Designing a minibinder against creatininase

The target was creatininase from Pseudomonadota.

Target sequence: MPDKLPPLPPRSRQWSDLVTNDFATLDLPRVIAVMPLGATEQHGPHLPLSVDANLAHSMVHAAIAHLPSSVPALFLPVQRIGYSPEHSAFAGTLSLKADTVIRLWTDIAESVAVSGVSKLVLFNTHGGNVGLMDVVARDLRMRLGMLVYCVSWFNLPLKGADGEELMARFSADEQRFGVHGGEVETAMMLALKPRLVRKTKAQNFVSSSQRRSQDFPILGNGKSAKLAWAAQDLHPDGAAGNAAAAQPEDGLALVDAAGRSLAALLEEIDRLPPDTLRGMG

Starting binder sequence: DVMEDYKASFRKLMAGDDTAANFKKISALLKLLLRQLTFNADDYSEDERQAIREMVEALAERLERMLAQ

The two are predicted to dock like this:
């Protein structure tokens, strides 16, 4: 089977730290490129615009700490601006148009393909990016034959080192309705960048979605219908969830757990059979 | 104020007992403080960084004593 020496590990997990000749030493068909996707958008009166970008950066670093040297993952630069029109009523939000975002992410992924790498993870920390990720991922599969996974941090298994389900630390209402700048994101930012958090402005930002869940059996059931809200529709301050309850210890545990799960997910991609994709699109 | 919060947590945990629950809390505070020195040092004055280093030293020493028992 091997008619050459095993590939050397990369000198860095960061794509942009390599020199061009490093790619000659990689087993390019095995390499998994990870494109971290964040945003620059309002997160209520208590959190900086940079929440999603900081989460993407920090979870990538946590994942790198858990990756075995044998797993050939490389991480692209974090995309710190994404698709955030739902936050446009609030000063400081930076959003690209949908077609710009699609073209931008597609162009980056095409450059990855030109380098000989055909496995890609779109690793996302911002819910507003999800729809465009799906469009880009399908296009890359069909046009370029790339193996593409869309992964949002909040869909990963989130277990503590002792096996604890970390989301169980948050109330059922918080898990369901704390969708923006709530207890979870505030806890993570208190751990990661505490001096960017305006703790005295953290409140219980009760979402209008809670009332809809009480009044509307289909619209409010959390499954049948997805409202295209603007952030102020959920709460006038643009946040949803009990940010006042946030504890930095919970936030640190979540960042570490997301990192462990992302590393484990990358190990699983490396184990996929070579015939996982059948032909070009 | 972040420094006031850290100092309050530090005093509370150092006054606590040698239980497994307190060990976990001391470990969590140590990790949070080390992260500040490693990734966010420029967010703090030199006096603040020194206070954080002193808390880190004391927390680490406490954990070592608890592990030796």
């Amino acid at each position: 089977m091997p008619d050459k020496l095993p590939p050397l590990p990369p000198r860095s997990r960061q794509w942009s730290d390599l020199v061009t000749n490093d790619f000659a030493t990689l087993d390019l068909p095995r390499v998994i490129a990870v494109m971290p996707l964040g945003a620059t958008e309002q997160h209520g009166p208590h959190l900086p615009l940079s929440v999603d970008a900081n989460l993407a950066h920090s979870m990538v670093h946590a994942a790198i700490a858990h990756l075995p040297s044998s797993v050939p993952a490389l991480f692209l630069p974090v995309q710190r601006i994404g698709y955030s029109p739902e936050h446009s009523a609030f000063a400081g939000t930076l959003s690209l148009k949908a077609d710009t975002v699609i073209r931008l992410w597609t162009d980056i992924a095409e450059s990855v393909a030109v380098s000989g790498v055909s496995k890609l993870v779109l690793f996302n920390t911002h819910g507003g990016n999800v729809g465009l990720m799906d469009v880009v991922a399908r296009d890359l599969r069909m046009r370029l034959g790339m193996l593409v996974y869309c992964v949002s941090w909040f869909n990963l298994p989130l277990k503590g080192a002792d096996g604890e389900e970390l989301m169980a630390r948050f109330s059922a209402d918080e898990q369901r309705f704390g969708v923006h700048g709530g207890e979870v994101e505030t806890a993570m930012m208190l751990a990661l960048k505490p001096r960017l958090v305006r703790k005295t402005k953290a409140q219980n930002f009760v979402s209008s979605s809670q009332r809809r869940s009480q009044d509307f059996p289909i619209l409010g059931n959390g499954k049948s219908a997805k409202l295209a809200w603007a952030a102020q529709d959920l709460h006038p301050d643009g946040a949803a969830g009990n940010a006042a309850a946030a504890q930095p210890e919970d936030g640190l545990a979540l960042v570490d757990a997301a990192g462990r799960s992302l590393a484990a997910l990358l190990e699983e991609i490396d184990r996929l059979p070579p015939d996982t994709l059948r032909g070009m699109g | 104020d972040v420094m006031e919060d850290y100092k309050a947590s530090f005093r509370k945990l150092m006054a606590g007992d040698d239980t497994a629950a307190n060990f976990k809390k001391i470990s969590a505070l140590l990790k949070l403080l080390l992260r500040q020195l490693t990734f966010n040092a420029d967010d703090y004055s030199e006096d603040e960084r020194q206070a954080i280093r002193e808390m880190v030293e004391a927390l680490a020493e406490r954990l070592e004593r608890m592990l030796a028992q």

Every structure described here was computed, and every statement about binding is a prediction rather than an experimental measurement.

Mutant 1. The starting design served as the template, the best design so far, against which a mutant was compared. The change was Asp1Gln, at the binder's N-terminus, where the aspartate formed a salt bridge with the target's Arg195. Predicted affinity was much lower, and the template was kept. The mutant could not be placed on the target with confidence, so its contacts were unknown. Glutamine can form hydrogen bonds but has no charge, and removing a negative charge beside the arginine may have contributed to the loss.

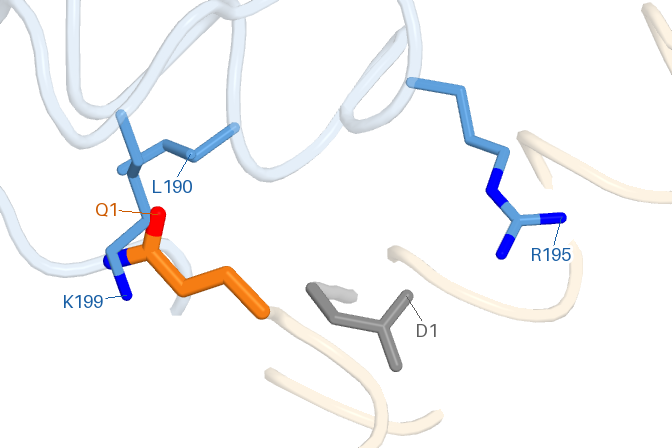
Asp1Gln, laid onto the template's pose near target Leu190, Arg195 and Lys199, with the old side chain in gray, the new one in orange and the target's residues in blue. Here and below, any dashes link polar atoms that lie close in one sampled model; only those that persist from model to model count as bonds in the text.

Mutant 2. Glu57Ala altered a residue in the binder's third helix that had no consistent contact with the target. The change was predicted to be harmless, with no real gain either, and was not carried forward. The alanine made no lasting contact of its own. Both residues suit a helix, and away from the interface the difference in charge probably mattered little.

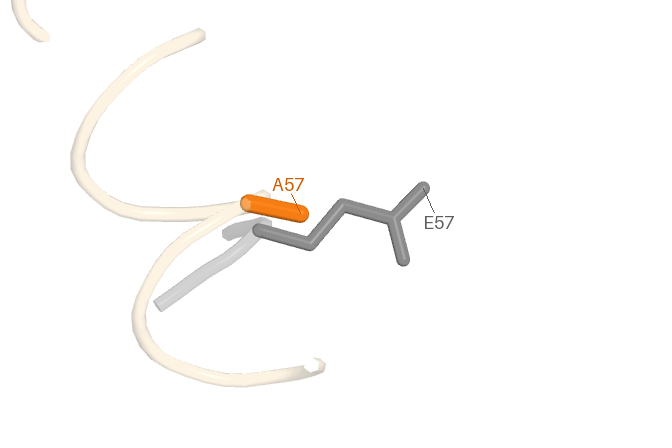
Glu57Ala, with no target residue close enough to be drawn.

Mutant 3. Leu32Lys and Gln36Ala were made together in the binder's second helix. Leu32 had rested against the target's Ala191, Pro248 and Leu252, while Gln36 had hydrogen-bonded to the backbone of Ala191 and touched Pro194. The pair brought a large predicted loss and was discarded. No reliable binding pose emerged. Lysine would have put a charge on a nonpolar patch, and an alanine side chain cannot form a hydrogen bond. Either could have been responsible, and this mutant did not separate them.

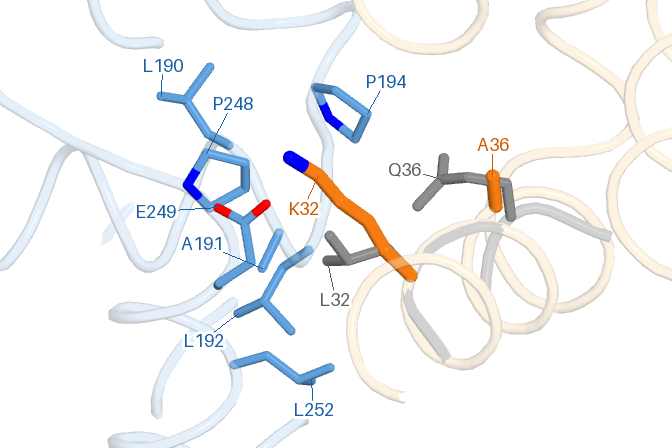
Leu32Lys and Gln36Ala, overlaid on the template's pose among target Leu190, Ala191, Leu192, Pro194, Pro248, Glu249 and Leu252.

Mutant 4. This mutant combined Tyr6Val in the binder's first helix with Arg35Met in its second. Tyr6 had only grazed the target's Pro194, whereas Arg35 had hydrogen-bonded to Ser58 and lain against Leu192. The mutant was expected to be a much weaker binder, so the template stayed. Val6 had no regular contact, and Met35 packed against the target's Ala191, Leu192, Leu252 and Val255. Binder Phe39 reached His57 and Ser58, and Gln36 gained a hydrogen bond to the backbone of Leu190. At the binder's N-terminal end, however, three contacts disappeared: Asp1 with Arg195, Val2 with Pro194, and Asp5 with Lys199. The first helix may have shifted, at a cost that outweighed the added packing, but neither change could be blamed alone.

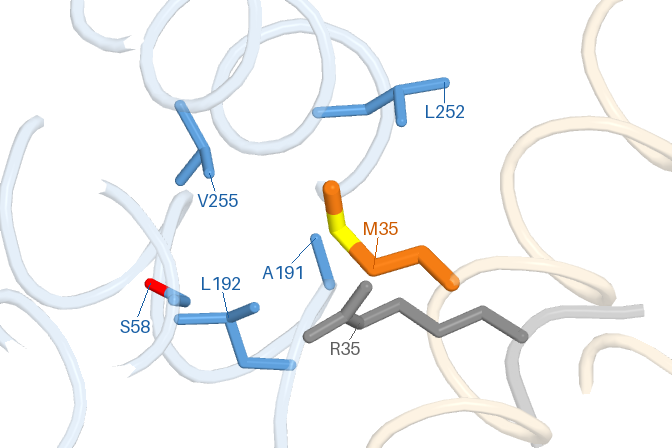
Arg35Met, shown with target Ser58, Ala191, Leu192, Leu252 and Val255.

Mutant 5. Glu48Asn replaced a glutamate in the binder's third helix that formed a salt bridge with the target's Arg195. It was predicted to be severely damaging and was set aside. The position of this mutant on the target was too uncertain for contacts to be assigned. Asparagine is uncharged, shorter than glutamate and less comfortable in a helix, and any of these differences might have mattered.

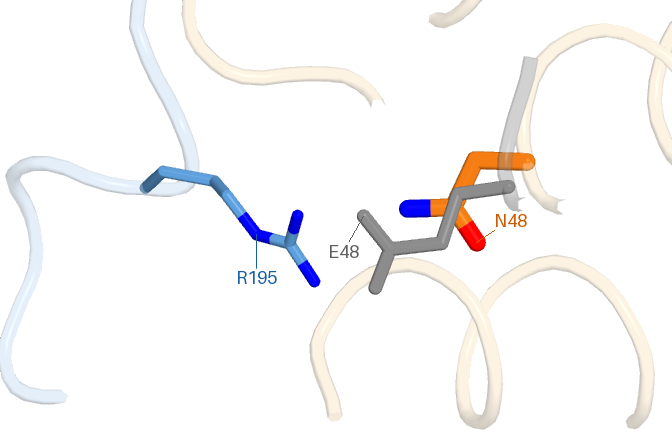
Glu48Asn, superimposed on the template's pose beside target Arg195.

Mutant 6. Ala15Gly, in the binder's first helix, was paired with Arg35Tyr. Ala15 had no persistent contact with the target, and Arg35 still had its hydrogen bond to Ser58 and its packing against Leu192. Predicted affinity was much higher, and this mutant became the template, carrying both changes forward. Gly15 stayed clear of the target. Tyr35 lacked the bond to Ser58 but lay against both Leu192 and Leu252. A broad aromatic ring plausibly suited these two leucines better than a flexible, charged chain did. The gain nevertheless belonged to the pair, since neither change was tested alone.

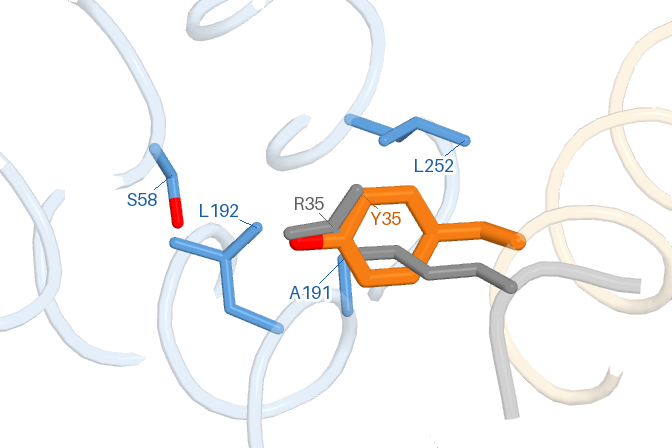
Arg35Tyr, shown with target Ser58, Ala191, Leu192 and Leu252.

Mutant 7. Leu13Val shortened a side chain in the binder's first helix that did not regularly touch the target. Predicted affinity was essentially unchanged, and the template kept its leucine. Val13 also remained out of contact. Elsewhere, binder Tyr35 gained a hydrogen bond to the target's Ser58, and binder Asp43 a salt bridge with Lys193. Additional polar contacts in a model therefore did not necessarily mean tighter predicted binding.

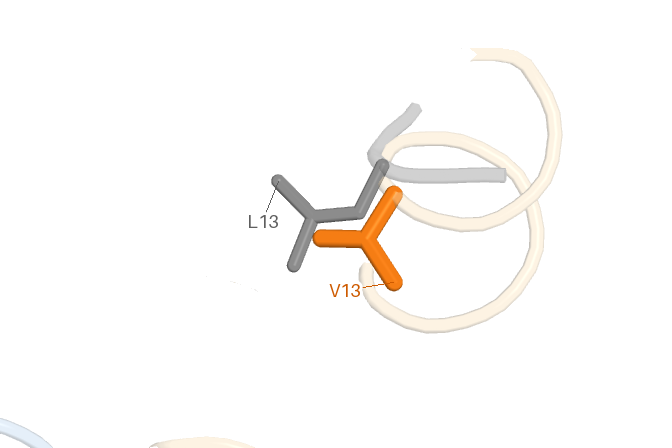
Leu13Val, with no target residue near enough to appear.

Mutant 8. Asn40Lys fell in the binder's second helix, where the asparagine hydrogen-bonded to the target's Lys193 and to the backbone of Leu192. The result was a predicted loss, and the change was dropped. Lys40 kept the backbone bond and packed against Leu192, but it brought a positive charge close to Lys193. The salt bridge from binder Asp1 to Arg195 was lost, as was the packing of Gln36 against Pro194. Repulsion between the lysines, the longer side chain, or both may have unsettled the interface.

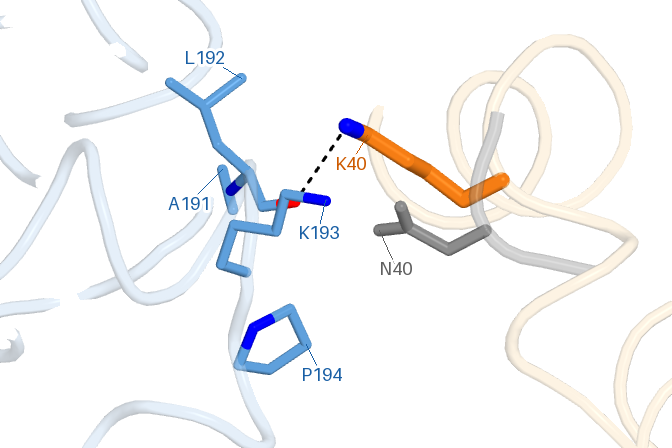
Asn40Lys, shown with target Ala191, Leu192, Lys193 and Pro194.

Mutant 9. The change was Val2Lys, at the start of the binder's first helix, where the valine sat against the target's Pro194. It was predicted to be very harmful and was not retained. Lys2 still touched Pro194, and new contacts linked binder Tyr35 to Ser58, Phe39 to His61, and Asn40 to Lys193. Three salt bridges vanished, though: binder Asp1 with Arg195, Asp5 with Lys199, and Lys24 with Asp162. A positive charge was probably a poor match for a region holding the target's Arg195 and Lys199, and it may have displaced the binder.

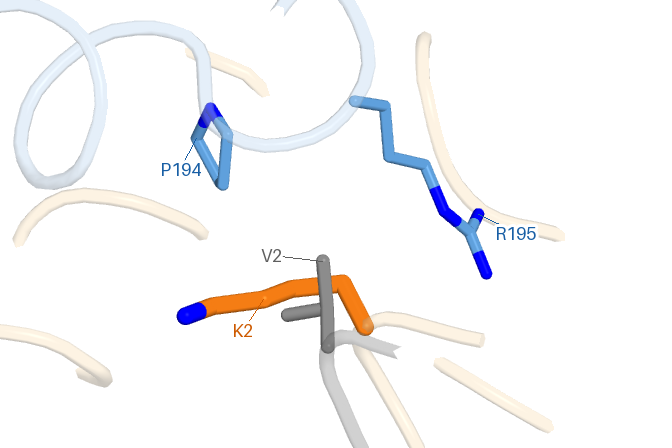
Val2Lys, shown with target Pro194 and Arg195.

Mutant 10. Tyr35Asp exchanged the binder's aromatic ring, which covered the target's Leu192 and Leu252, for a short acidic side chain. A large predicted loss followed, and the tyrosine stayed. Asp35 merely brushed Leu252. Binder Lys31 now packed against that leucine, and Asn40 against Lys193, without making up the difference. Aspartate probably left the nonpolar patch poorly covered, and its charge would be costly to withdraw from water there. As a single change, this showed that the side chain at position 35 mattered to the prediction.

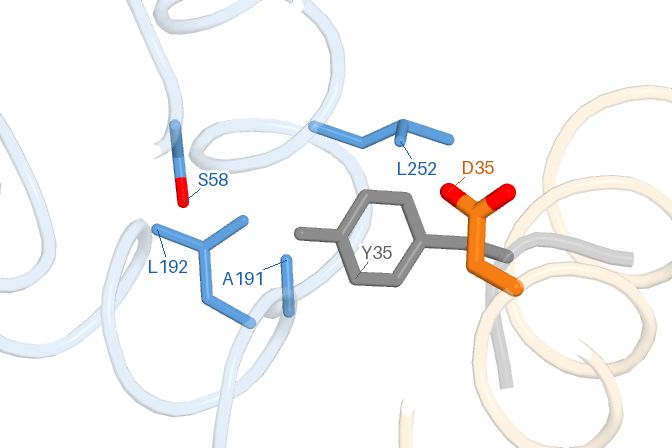
Tyr35Asp, shown with target Ser58, Ala191, Leu192 and Leu252.

Mutant 11. Glu48Gln returned to the binder glutamate that paired with the target's Arg195, removing its charge while keeping its length. The change was predicted to be tolerated but offered no advantage, so Glu48 remained. Gln48 had no stable contact with the target. Binder Asp43 now packed against Arg195, while Asp1 and Tyr44 lost their contacts with it and Asn40 lost its bond to Lys193. The salt bridges from Glu48 and Asp1 thus appeared dispensable in this template, which cautioned against explaining mutants 1 and 5 by lost bridges alone. Glutamine may have fared better than asparagine because of its length or its ease in a helix, although the two were tested on different templates.

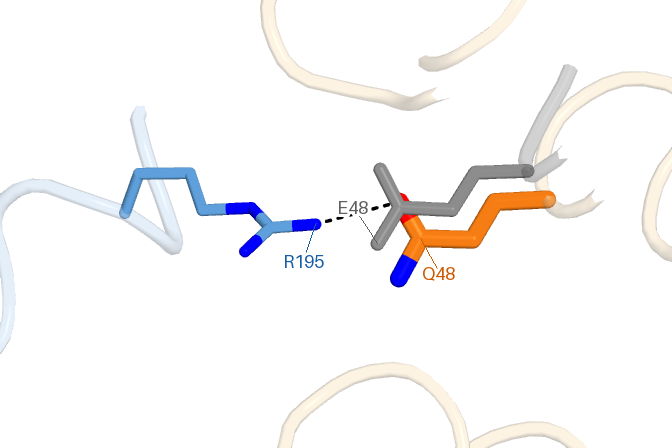
Glu48Gln, shown with target Arg195.

Mutant 12. Asn40Phe placed an aromatic ring where the binder's asparagine had hydrogen-bonded to the target's Lys193 and the Leu192 backbone. Predicted affinity fell sharply, and the template was unchanged. Phe40 packed against both residues but formed neither hydrogen bond. Binder Phe39 gained contact with His61 and Asp43 a salt bridge with Lys193, while Lys24 parted from Asp162, Ala28 from Glu249, and Gln36 from Pro194. Taken with the lysine result, this suggested that the site preferred a compact, neutral, polar side chain, and that extra bulk disturbed contacts along the second helix.

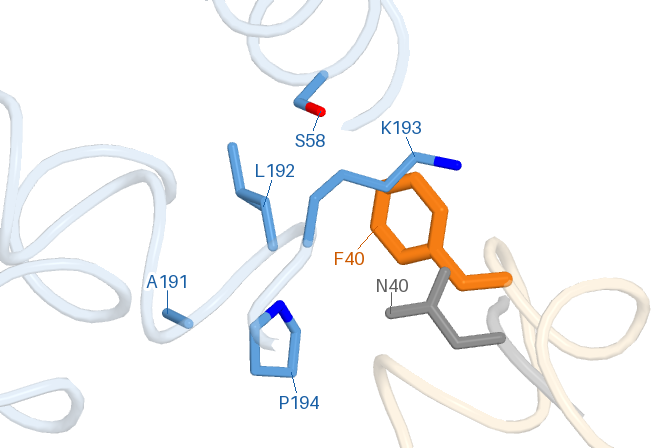
Asn40Phe, shown with target Ser58, Ala191, Leu192, Lys193 and Pro194.

Mutant 13. Leu32Tyr enlarged the second-helix residue that nestled against the target's Ala191, Pro248 and Leu252. This mutant was expected to be a far weaker binder, and Leu32 was kept. The prediction gave no dependable arrangement of the two proteins. A rigid ring with a polar tip may not have fitted the space that leucine filled. Tyrosine had served at nearby position 35, but that was no guide to position 32.

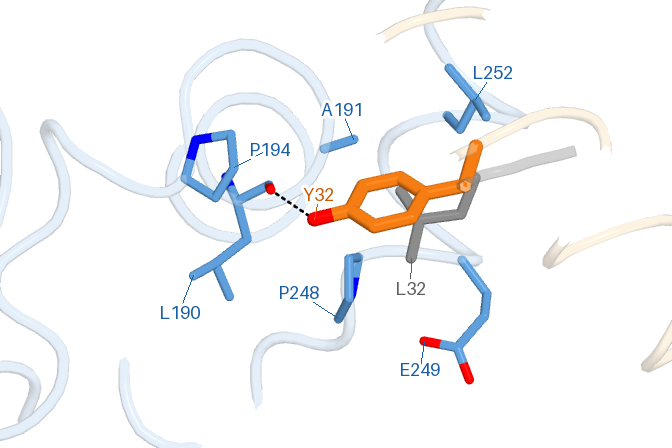
Leu32Tyr, placed on the template's pose among target Leu190, Ala191, Pro194, Pro248, Glu249 and Leu252.

Mutant 14. Ser9Lys lengthened a residue in the binder's first helix that had made no sustained contact with the target. The change was predicted to be advantageous, and the mutant became the template. Lys9 formed a salt bridge with the target's Glu249, hydrogen-bonded to Gln247, and packed against Pro248 and Glu249. Binder Asn40 lost its hydrogen bond to Lys193. The lysine probably helped by spanning a gap that serine could not, bringing a positive charge to an acidic partner.

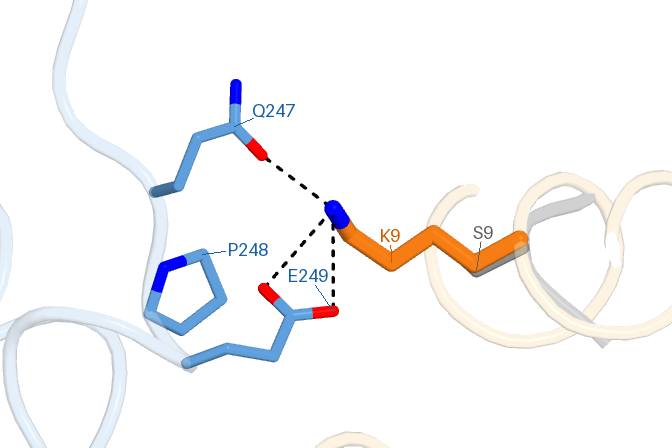
Ser9Lys, shown with target Gln247, Pro248 and Glu249.

The best design overall was mutant 14, which carried Ser9Lys, Ala15Gly and Arg35Tyr. Its predicted affinity was much higher than that of the starting design, and its interface was modelled with confidence.

Final binder sequence: DVMEDYKAKFRKLMGGDDTAANFKKISALLKLLLYQLTFNADDYSEDERQAIREMVEALAERLERMLAQ

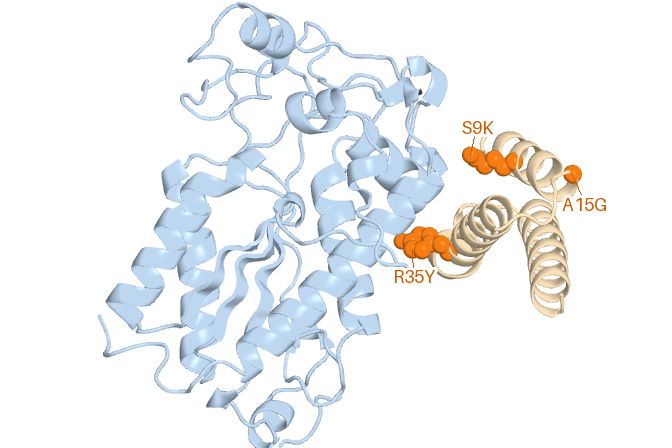
The whole final complex, with the target in pale blue, the binder in pale orange and the side chains that differ from the start as orange spheres.

The predictions favored a binder that covered the target's nonpolar patch of Ala191, Leu192, Pro248 and Leu252 with its second helix, using leucine at position 32 and tyrosine at position 35. Along the same helix, Gln36 and Asn40 hydrogen-bonded to the target's backbone at Ala191 and Leu192. Position 40 did best with the small, neutral amide, while Gln36 was never changed alone.

Around this patch, the predictions favored complementary charge. Lysine at binder position 9 reached the target's Glu249, and Lys24 paired with Asp162 and Glu164, although it also lay near Arg169. The target's Arg195 and Lys199 were met by the binder's acidic Asp1, Asp5 and Glu48, with the small, nonpolar Val2 against Pro194. Position 48 also accepted glutamine, and the changes tried at positions 13 and 57, away from the target, made little difference.

The choices predicted to weaken binding were lysine at position 2 or 40, near the target's own positive charges, an aromatic ring at position 32 or 40, aspartate at position 35, glutamine at position 1 and asparagine at position 48.